Antibody Fv substitutions against a Spirosoma DUF4890 protein

The binder, an antibody Fv, covers a mostly helical surface rich in charged side chains on a DUF4890 domain-containing protein from Spirosoma. Every structure here, and every verdict on whether a substitution helps, hurts or preserves binding, is computed rather than measured.

Target, possibly a single domain of the protein: MGRHRGMQPYQAADPTTRAQRMTDQMAKQLSLDEATSKKVYDLTLARAQKVDAIQKGTDDNKAKNQALKANADEFKSKLKGILTPDQFTKFESMRGRMGRGRGNSGPDGDKDSKDQK

Starting Fv: VH: EVQLQESGPSLVKPSQTLSLTCSVTGDSVTSGFWSWIRKFPGNKLEYMGYINRSGRTYYHPSLKSRISITRDTSKNQYYLQLNSVTTEDTATYYCASLFKDVWGAGTTVTVSS VL: DIVLTQSPATLSVTPGDSVSLSCRASQSINNYLHWYQQKSHESPRLLIKYATTLMSGIPSRFSGSGSGTDFTLSINSVETEDFGMYFCQQDDSSPSTFGGGTKLEIK

Predicted starting complex, target first:
């Protein structure tokens, strides 16, 4: 079983923190203005809350993975209505590259070398 | 528990530059959007502009030639500069994060000879 | 810029009265309309976000309604601490804009 490192729930920041981080990343990468960023934040928060509800549920891992995918697809569909076509195209390029984990260390500058934030 | 506090002069002469500081505690100025908003005598509010996580700024078009918003991440502060002020810039100035629904206490600036 | 027009400019009421404050937008802003209260010498205080969502700690006598271009803040049975300025604010598109305010004052 590809159990994610230990049980995820104790590793997740609260949904507000996760939503803020993702929104900041998207705002930077997609050059979002304040109004669009607030819309993205609200959508991202709803997604994060649903992830937590799914993870805390009693379904088996296959059912949880299916629910998480459905949640991600719903998020993407709603996001398409918020972003411009160019921004959405960039988002999809980023999503393929980002690989959503909590892989906290990107290869950028926050890596292992005592990179202080 | 995010807190914002404005500091700067309460009196500025016409044609001078108004400089204000917002000190942020409980969060980082590199996260989200950090704004300046002012309230004129007569209770009209004007959204002046923001600085975001990446250091990009937005300025209200009526102010674009005179306004600058900057930050110092090491001090966790962001700043307002408003050049060439006139008496019509007399207002209470707030720093704010509308994402987080946090406003500073406001600082009243009078522009007068 | 999206213009928000608040009416009336002033409401004079007796505590216990129920009132409604109007905010109209120059174009549809869906539900991206927020209501603030500001008392003398205080910072604005968010009461309602997204037209209808009452913020934690705000008394239930406050409520919001509307969508699109027409929005209403209602106060059932005004209390003495409710007097002050009320602003609507939109952030559907940049720049964020505020209405001109409604002053709620004691009769």
């Amino acid at each position: 079983m590809g159990r994610h490192r230990g049980m995820q729930p104790y590793q997740a920041a609260d949904p507000t923190t996760r939503a803020q981080r993702m929104t900041d990343q998207m705002a930077k990468q997609l050059s979002l203005d304040e109004a669009t960023s607030k819309k993205v934040y609200d959508l991202t928060l709803a997604r994060a809350q649903k992830v937590d509800a799914i993870q805390k549920g009693t379904d088996d891992n296959k059912a949880k993975n299916q629910a998480l995918k459905a949640n991600a697809d719903e998020f993407k569909s709603k996001l398409k209505g918020i972003l411009t076509p160019d921004q959405f195209t960039k988002f999809e390029s980023m999503r393929g590259r980002m690989g959503r984990g909590r892989g906290n260390s990107g290869p950028d500058g926050d890596k292992d070398s005592k990179d202080q934030k | 528990e995010v807190q914002l506090q404005e500091s700067g002069p309460s009196l500025v002469k016409p044609s001078q530059t108004l400089s204000l500081t917002c000190s942020v505690t409980g969060d980082s100025v590199t996260s989200g959007f950090w704004s300046w908003i002012r309230k004129f005598p007569g209770n009209k509010l004007e959204y002046m502009g923001y600085i975001n996580r990446s250091g990009r700024t937005y300025y209200h078009p009526s102010l674009k030639s005179r306004i600058s918003i900057t930050r110092d991440t090491s001090k966790n502060q962001y700043y307002l500069q408003l050049n060439s002020v006139t008496t019509e810039d007399t207002a209470t100035y707030y720093c704010a994060s509308l994402f987080k629904d946090v406003w500073g206490a406001g600082t009243t600036v009078t522009v007068s000879s | 810029d999206i213009v928000l027009t608040q009416s009336p400019a002033t409401l004079s009421v007796t505590p216990g009265d129920s009132v409604s404050l109007s905010c109209r937008a120059s174009q549809s802003i869906n539900n991206y309309l927020h209501w603030y209260q500001q008392k003398s010498h205080e910072s604005p205080r968010l009461l309602i976000k997204y037209a209808t969502t009452l913020m934690s700690g705000i008394p239930s006598r406050f409520s919001g309604s509307g969508s699109g271009t027409d929005f209403t803040l209602s106060i059932n049975s005004v209390e003495t601490e409710d007097f002050g300025m009320y602003f609507c604010q939109q952030d559907d598109s940049s720049p964020s804009t505020f209405g001109g305010g409604t002053k709620l004052e004691i009769k």

H: and L: mark the binder's heavy and light chains, and unprefixed residues belong to the target. Numbering is sequential along each chain, not an antibody scheme. Each variant is compared with the template, the best design so far, which stays in place unless a variant improves on it.

1. How does L:D92->Y change affinity for the target? Prediction: it probably lowers it. In CDR-L3, the aspartate forms a salt bridge and a backbone hydrogen bond with K39. With tyrosine there is no reliable pose, so a poor fit of the bulky, uncharged ring is only an inference.

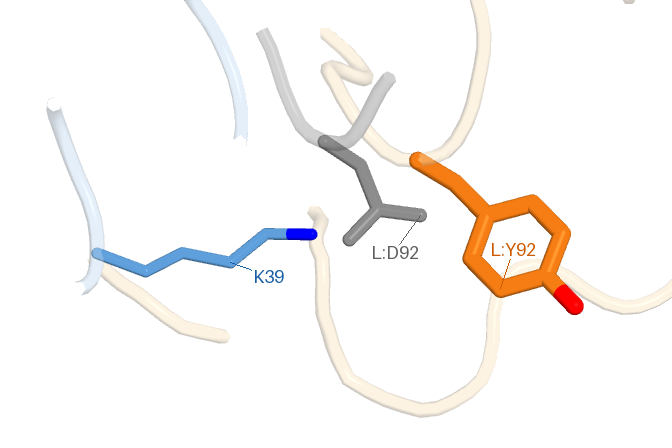
L:D92->Y near K39, with the old side chain gray, the new one orange and target residues blue. These views use one predicted model apiece and draw its polar contacts as dashes; the text counts only contacts that most of the models share.

2. Is the H:G32->E variant a better binder than the template? Prediction: no, they are on par. The CDR-H1 glycine hydrogen-bonds to D24 through its backbone, whereas glutamate only grazes Q20. Losing that bond appears to cost little.

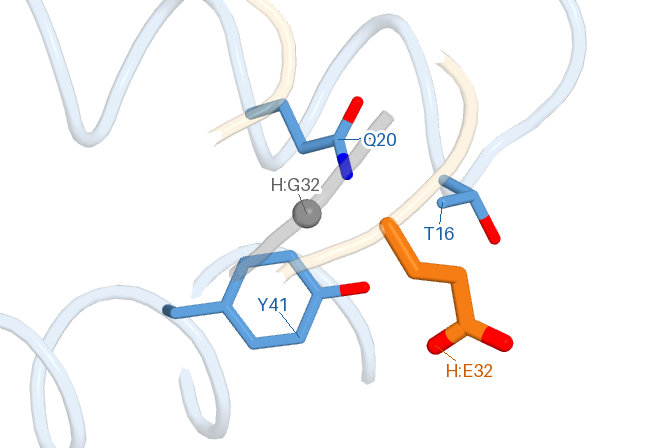
H:G32->E with T16, Q20 and Y41, the old binder laid onto the new pose.

3. What does L:D92->K do to binding? Prediction: it leaves binding about the same. Lysine gives up the aspartate's bonds to K39 and hardly reaches it. Elsewhere, the backbones of H:L98 and H:F99 gain hydrogen bonds to E34 and L:Y50 settles against K39, while H:Y47 stops packing on E34. These gains may offset the lost salt bridge.

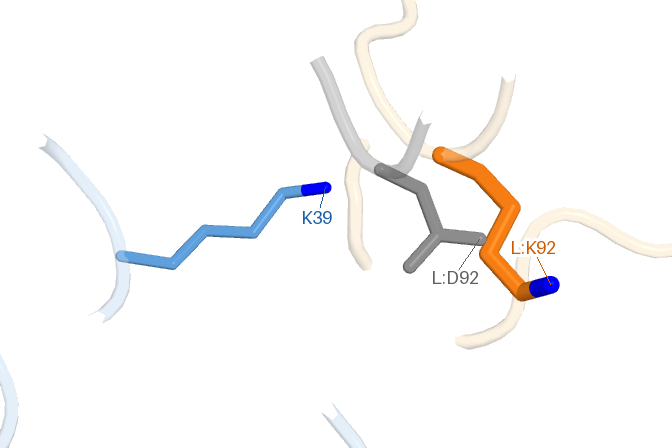
L:D92->K near K39, the old binder laid onto the new pose.

4. How does L:D92->L affect affinity? Prediction: it probably lowers it. Leucine cannot form the salt bridge with K39, and the complex cannot be placed with confidence. Since lysine is tolerated, this position may prefer a charged, water-friendly side chain of either sign to a hydrophobic one.

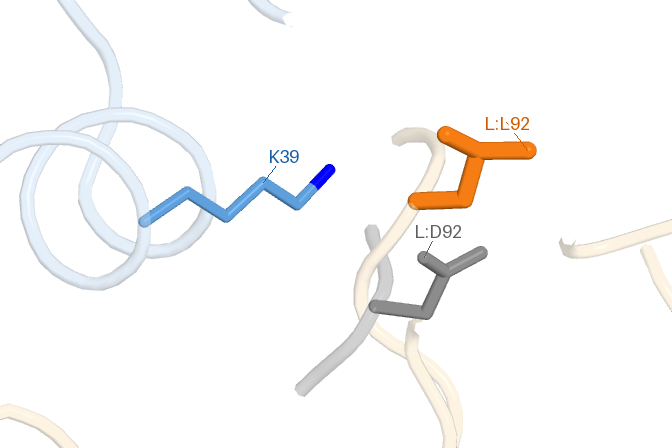
L:D92->L near K39.

5. Does L:D91->G make a better binder? Prediction: yes, a far better one, and it becomes the template. This CDR-L3 aspartate pairs with K38, whereas glycine only brushes A35 and K39. K38 instead gains a salt bridge with H:D101 and a hydrogen bond with the H:L98 backbone. Removing the side chain plausibly frees the lysine to engage CDR-H3.

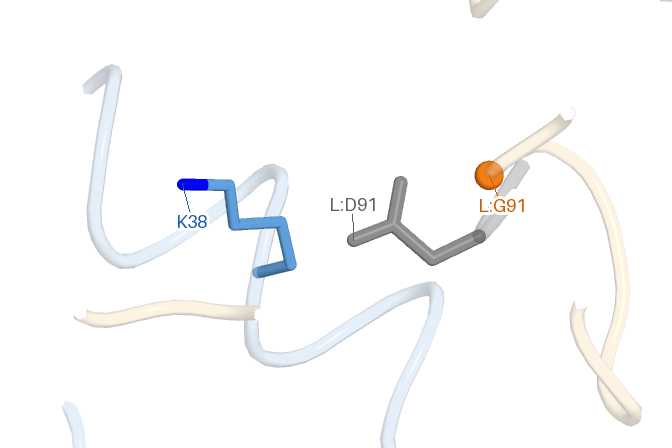
L:D91->G near K38.

6. What does H:S31->K do to binding? Prediction: it leaves binding essentially unchanged. The CDR-H1 serine hydrogen-bonds to Q20 and D24. Lysine rests against Q20 instead, and L:S94 gains a hydrogen bond to D33, in what seems an even trade.

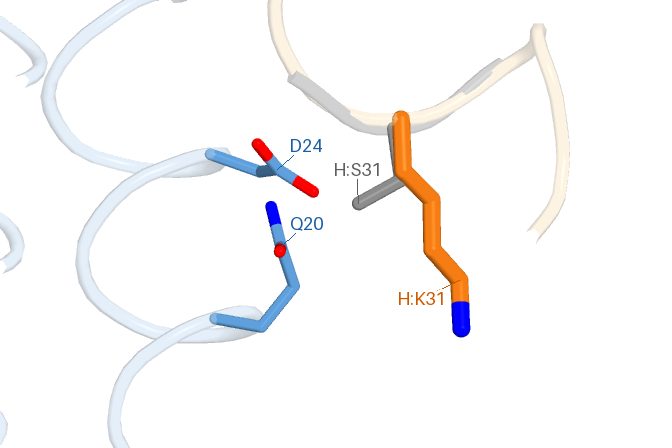
H:S31->K with Q20 and D24.

7. How does H:Y50->F change affinity? Prediction: it probably lowers it. Both rings pack against E34 from CDR-H2, but the variant loses the H:L98 backbone bond to K38 and the contact of H:F99 with Q20. The hydroxyl may help hold the pose, though the local contacts do not show how.

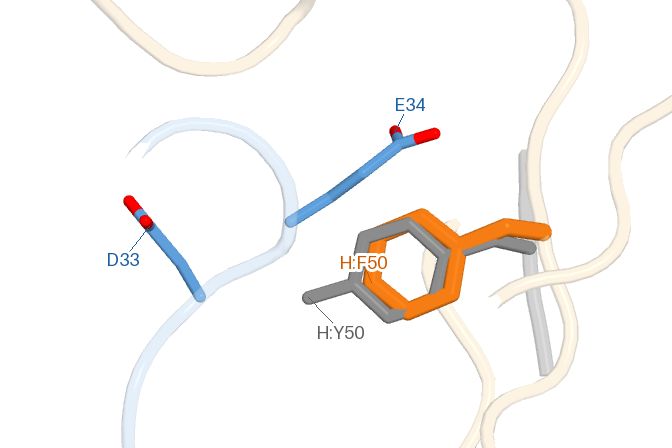
H:Y50->F with D33 and E34.

8. Is H:D101->W an improvement on the template? Prediction: no, the two are comparable. In CDR-H3, tryptophan lies against K38 in place of the aspartate's salt bridge. The H:L98 bond to K38, the H:F99 contact with Q20 and a salt bridge between L:K49 and D42 also disappear. A broad aromatic face against the lysine may compensate.

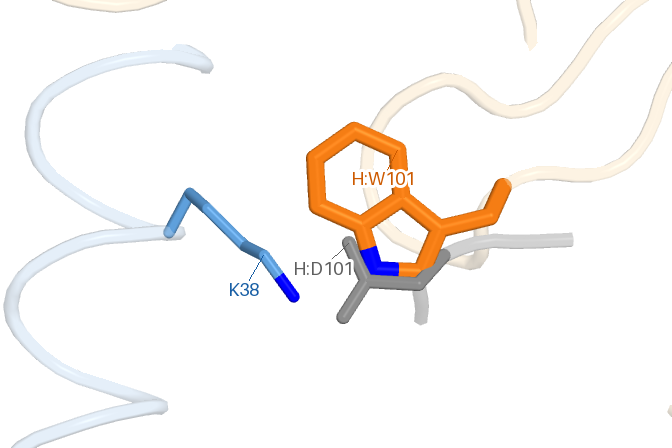
H:D101->W near K38.

9. What does H:D101->Q do to binding? Prediction: it impairs binding. Glutamine trades the salt bridge for a glancing contact with K38, and the H:L98 bond to K38 and the L:K49 bridge to D42 are again lost. The position seems to need a real grip on K38, by charge or by packing.

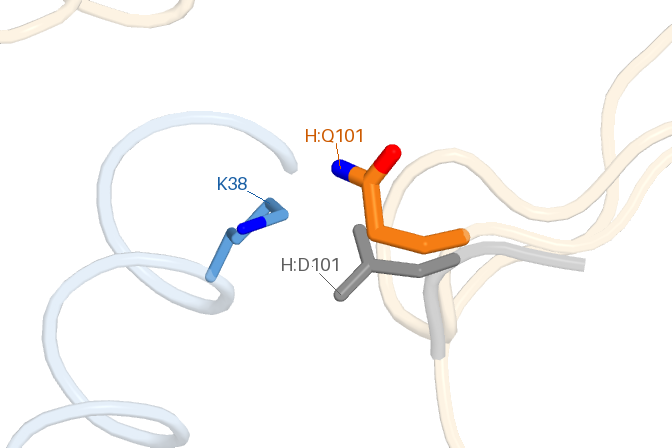
H:D101->Q near K38.

10. How does L:G91->S affect affinity? Prediction: it probably lowers it. Serine skims A35 and K39 just as glycine does, so the contacts leave the drop unexplained. With aspartate also inferior, the loop may need the room or backbone freedom that glycine provides.

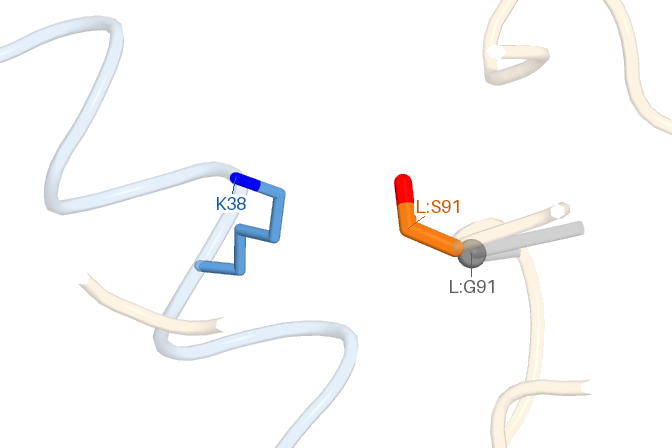
L:G91->S near K38.

11. Does the L:Y50->K variant bind better than the template? Prediction: no, it is a poorer binder. The CDR-L2 tyrosine packs against D42 and hydrogen-bonds to it, while lysine forms a salt bridge there. L:S94 gains a hydrogen bond to D33, but H:S31 loses its bonds to Q20 and D24, and H:S35 its bond to E34. Charge pairing apparently cannot replace a ring that helps seat the Fv.

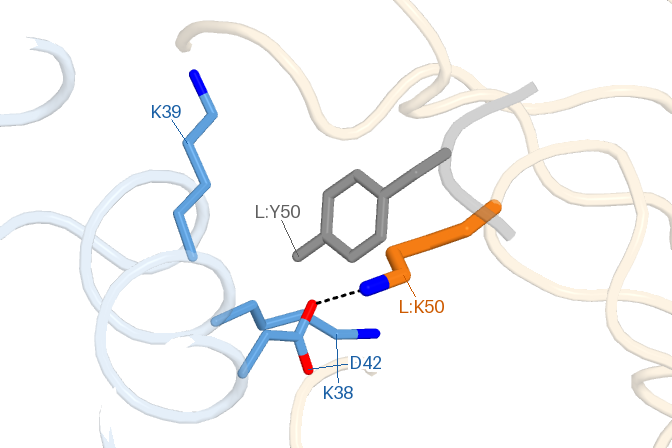
L:Y50->K with K38, K39 and D42.

12. What does L:Y32->Q do to binding? Prediction: it impairs binding severely. The CDR-L1 tyrosine lies against K39, and with glutamine no dependable pose emerges. An aromatic ring suits the long hydrocarbon stem of a lysine, and a smaller, flexible amide is likely a poor substitute.

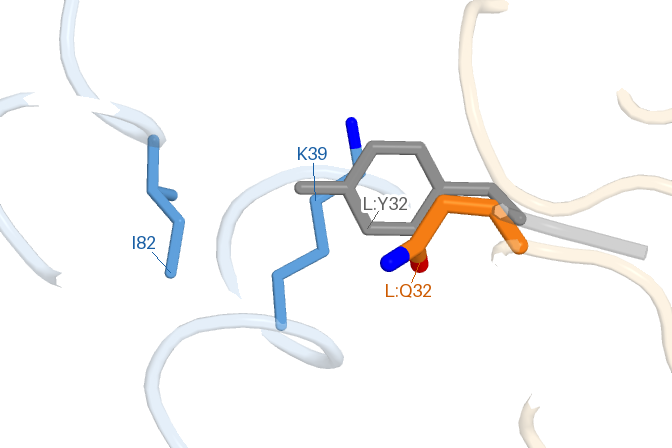
L:Y32->Q with K39 and I82.

13. How does H:L98->G change affinity? Prediction: it probably raises it, and this variant becomes the template. The leucine's backbone bonds to K38, which glycine scarcely contacts. Elsewhere, H:D27 gains a hydrogen bond to Q20, H:S31 packs against Q20, H:K100 meets T16, and H:R53 no longer sits close to the like-charged K28. H:S35 loses its bond to E34, and H:F99 leaves Q20. A less bulky CDR-H3 may let the heavy chain settle more favorably.

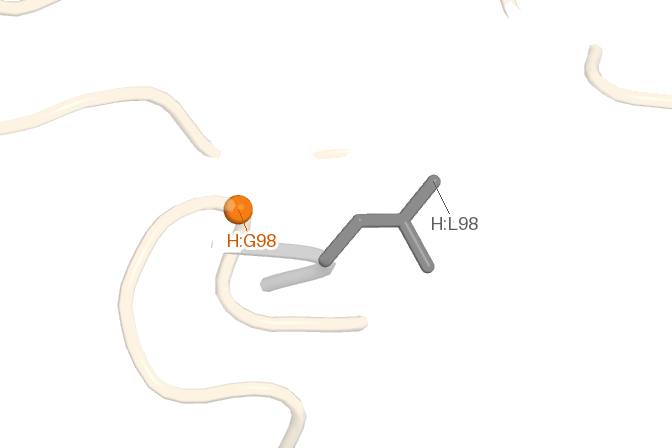
H:L98->G, the old binder laid onto the new pose, with no target residue close enough to draw.

14. Is the H:D27->Q variant the better binder? Prediction: no, it is a far poorer one. Both side chains hydrogen-bond to Q20 from CDR-H1, yet hydrogen bonds from the H:F99 backbone to K38 and from L:S94 to the A35 backbone vanish. The aspartate's charge or shorter reach may support the pose, but its own contact does not explain so large a drop.

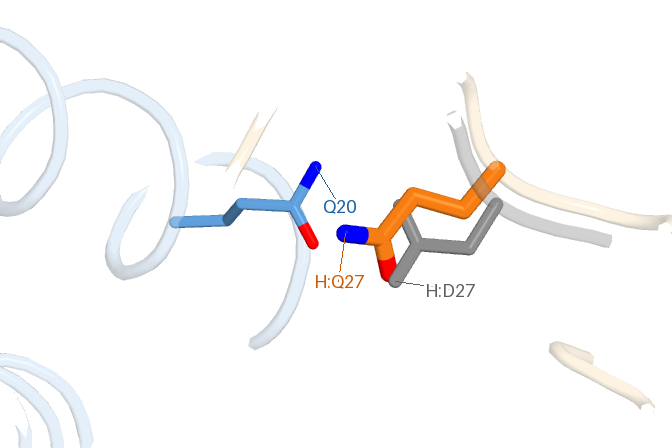
H:D27->Q near Q20.

15. What does L:Y50->H do to binding? Prediction: it roughly preserves binding. Histidine packs against D42 and hydrogen-bonds to it, as tyrosine does. Set beside the lysine variant, this suggests that a flat ring able to donate a hydrogen bond is what counts.

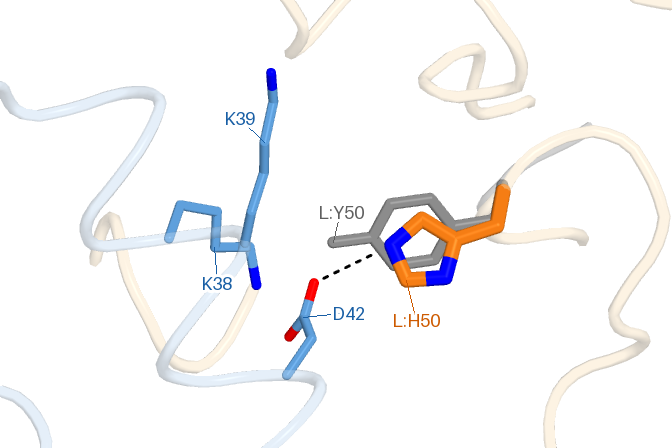
L:Y50->H with K38, K39 and D42.

16. How does H:R53->Y affect affinity? Prediction: it probably raises it, making this the new template. Both residues pack against D24, A27 and K28 from CDR-H2. Arginine hydrogen-bonds to the backbone of D24 and A27, and tyrosine to that of A27 and K28. A neutral, more rigid side chain may suit a patch containing the positive K28.

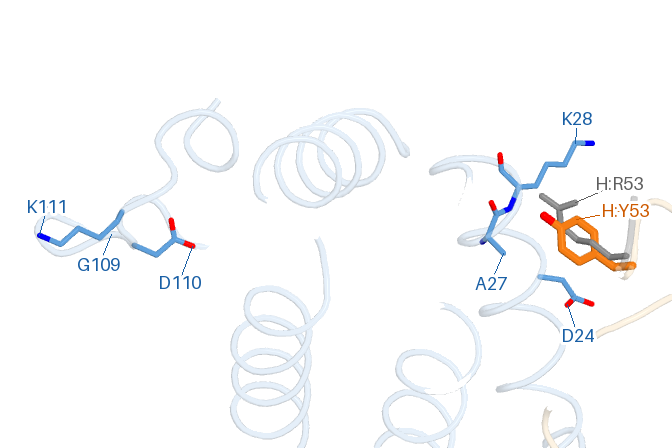
H:R53->Y with target residues including D24, A27 and K28.

17. Does H:Y50->Q give a better binder? Prediction: no, a poorer one. Glutamine makes only faint contact with E34, where tyrosine packs against it. H:F33 also loses its packing against D33, and H:K100 against Y41. As phenylalanine falls short too, both ring and hydroxyl appear to matter.

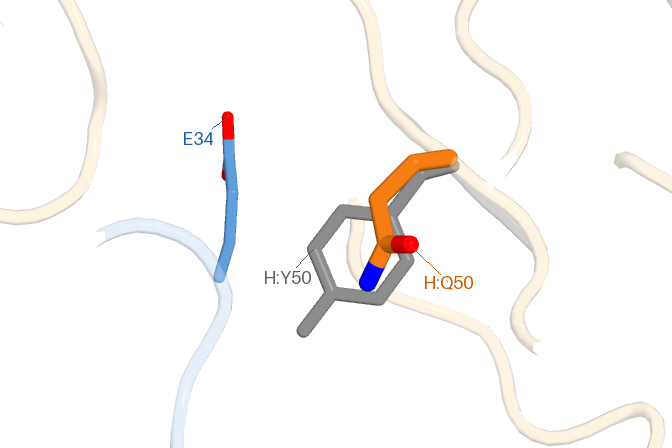
H:Y50->Q near E34.

The best design overall carries L:D91->G/H:L98->G/H:R53->Y. It is predicted to bind far better than the starting Fv, with a confidently modelled interface.

Final Fv: VH: EVQLQESGPSLVKPSQTLSLTCSVTGDSVTSGFWSWIRKFPGNKLEYMGYINYSGRTYYHPSLKSRISITRDTSKNQYYLQLNSVTTEDTATYYCASGFKDVWGAGTTVTVSS VL: DIVLTQSPATLSVTPGDSVSLSCRASQSINNYLHWYQQKSHESPRLLIKYATTLMSGIPSRFSGSGSGTDFTLSINSVETEDFGMYFCQQGDSSPSTFGGGTKLEIK

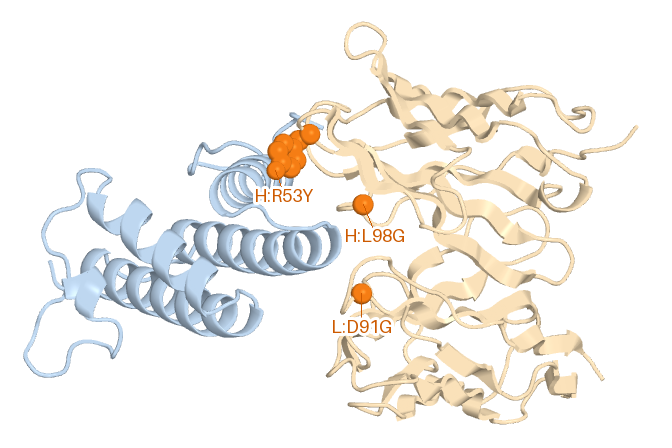
The whole final complex, with the target pale blue, the binder pale orange and side chains that differ from the start as orange spheres.

What does this target want from a binder? The predictions favor aromatic rings laid against its charged side chains: L:Y32 on K39, H:Y50 on E34, H:Y53 across D24, A27 and K28, and tyrosine or histidine at L:50 on D42. H:F33 against D33, E34 and S37, and H:F99 against T23, S37, K38 and Y41, complete the modelled core, though neither is varied here.

They also favor glycine at L:91 and H:98, aspartate at H:27 by Q20, a charged residue at L:92 by K39, and aspartate or tryptophan at H:101 to hold K38. H:31 and H:32 each tolerate the larger residue tried.

The predictions argue against glutamine at L:32, H:27, H:50 or H:101, tyrosine or leucine at L:92, aspartate or serine at L:91, and removing the hydroxyl of H:Y50. A salt bridge alone is a poor guide on this surface: the largest predicted gain comes from removing one at L:91, while adding one through lysine at L:50 lowers predicted affinity.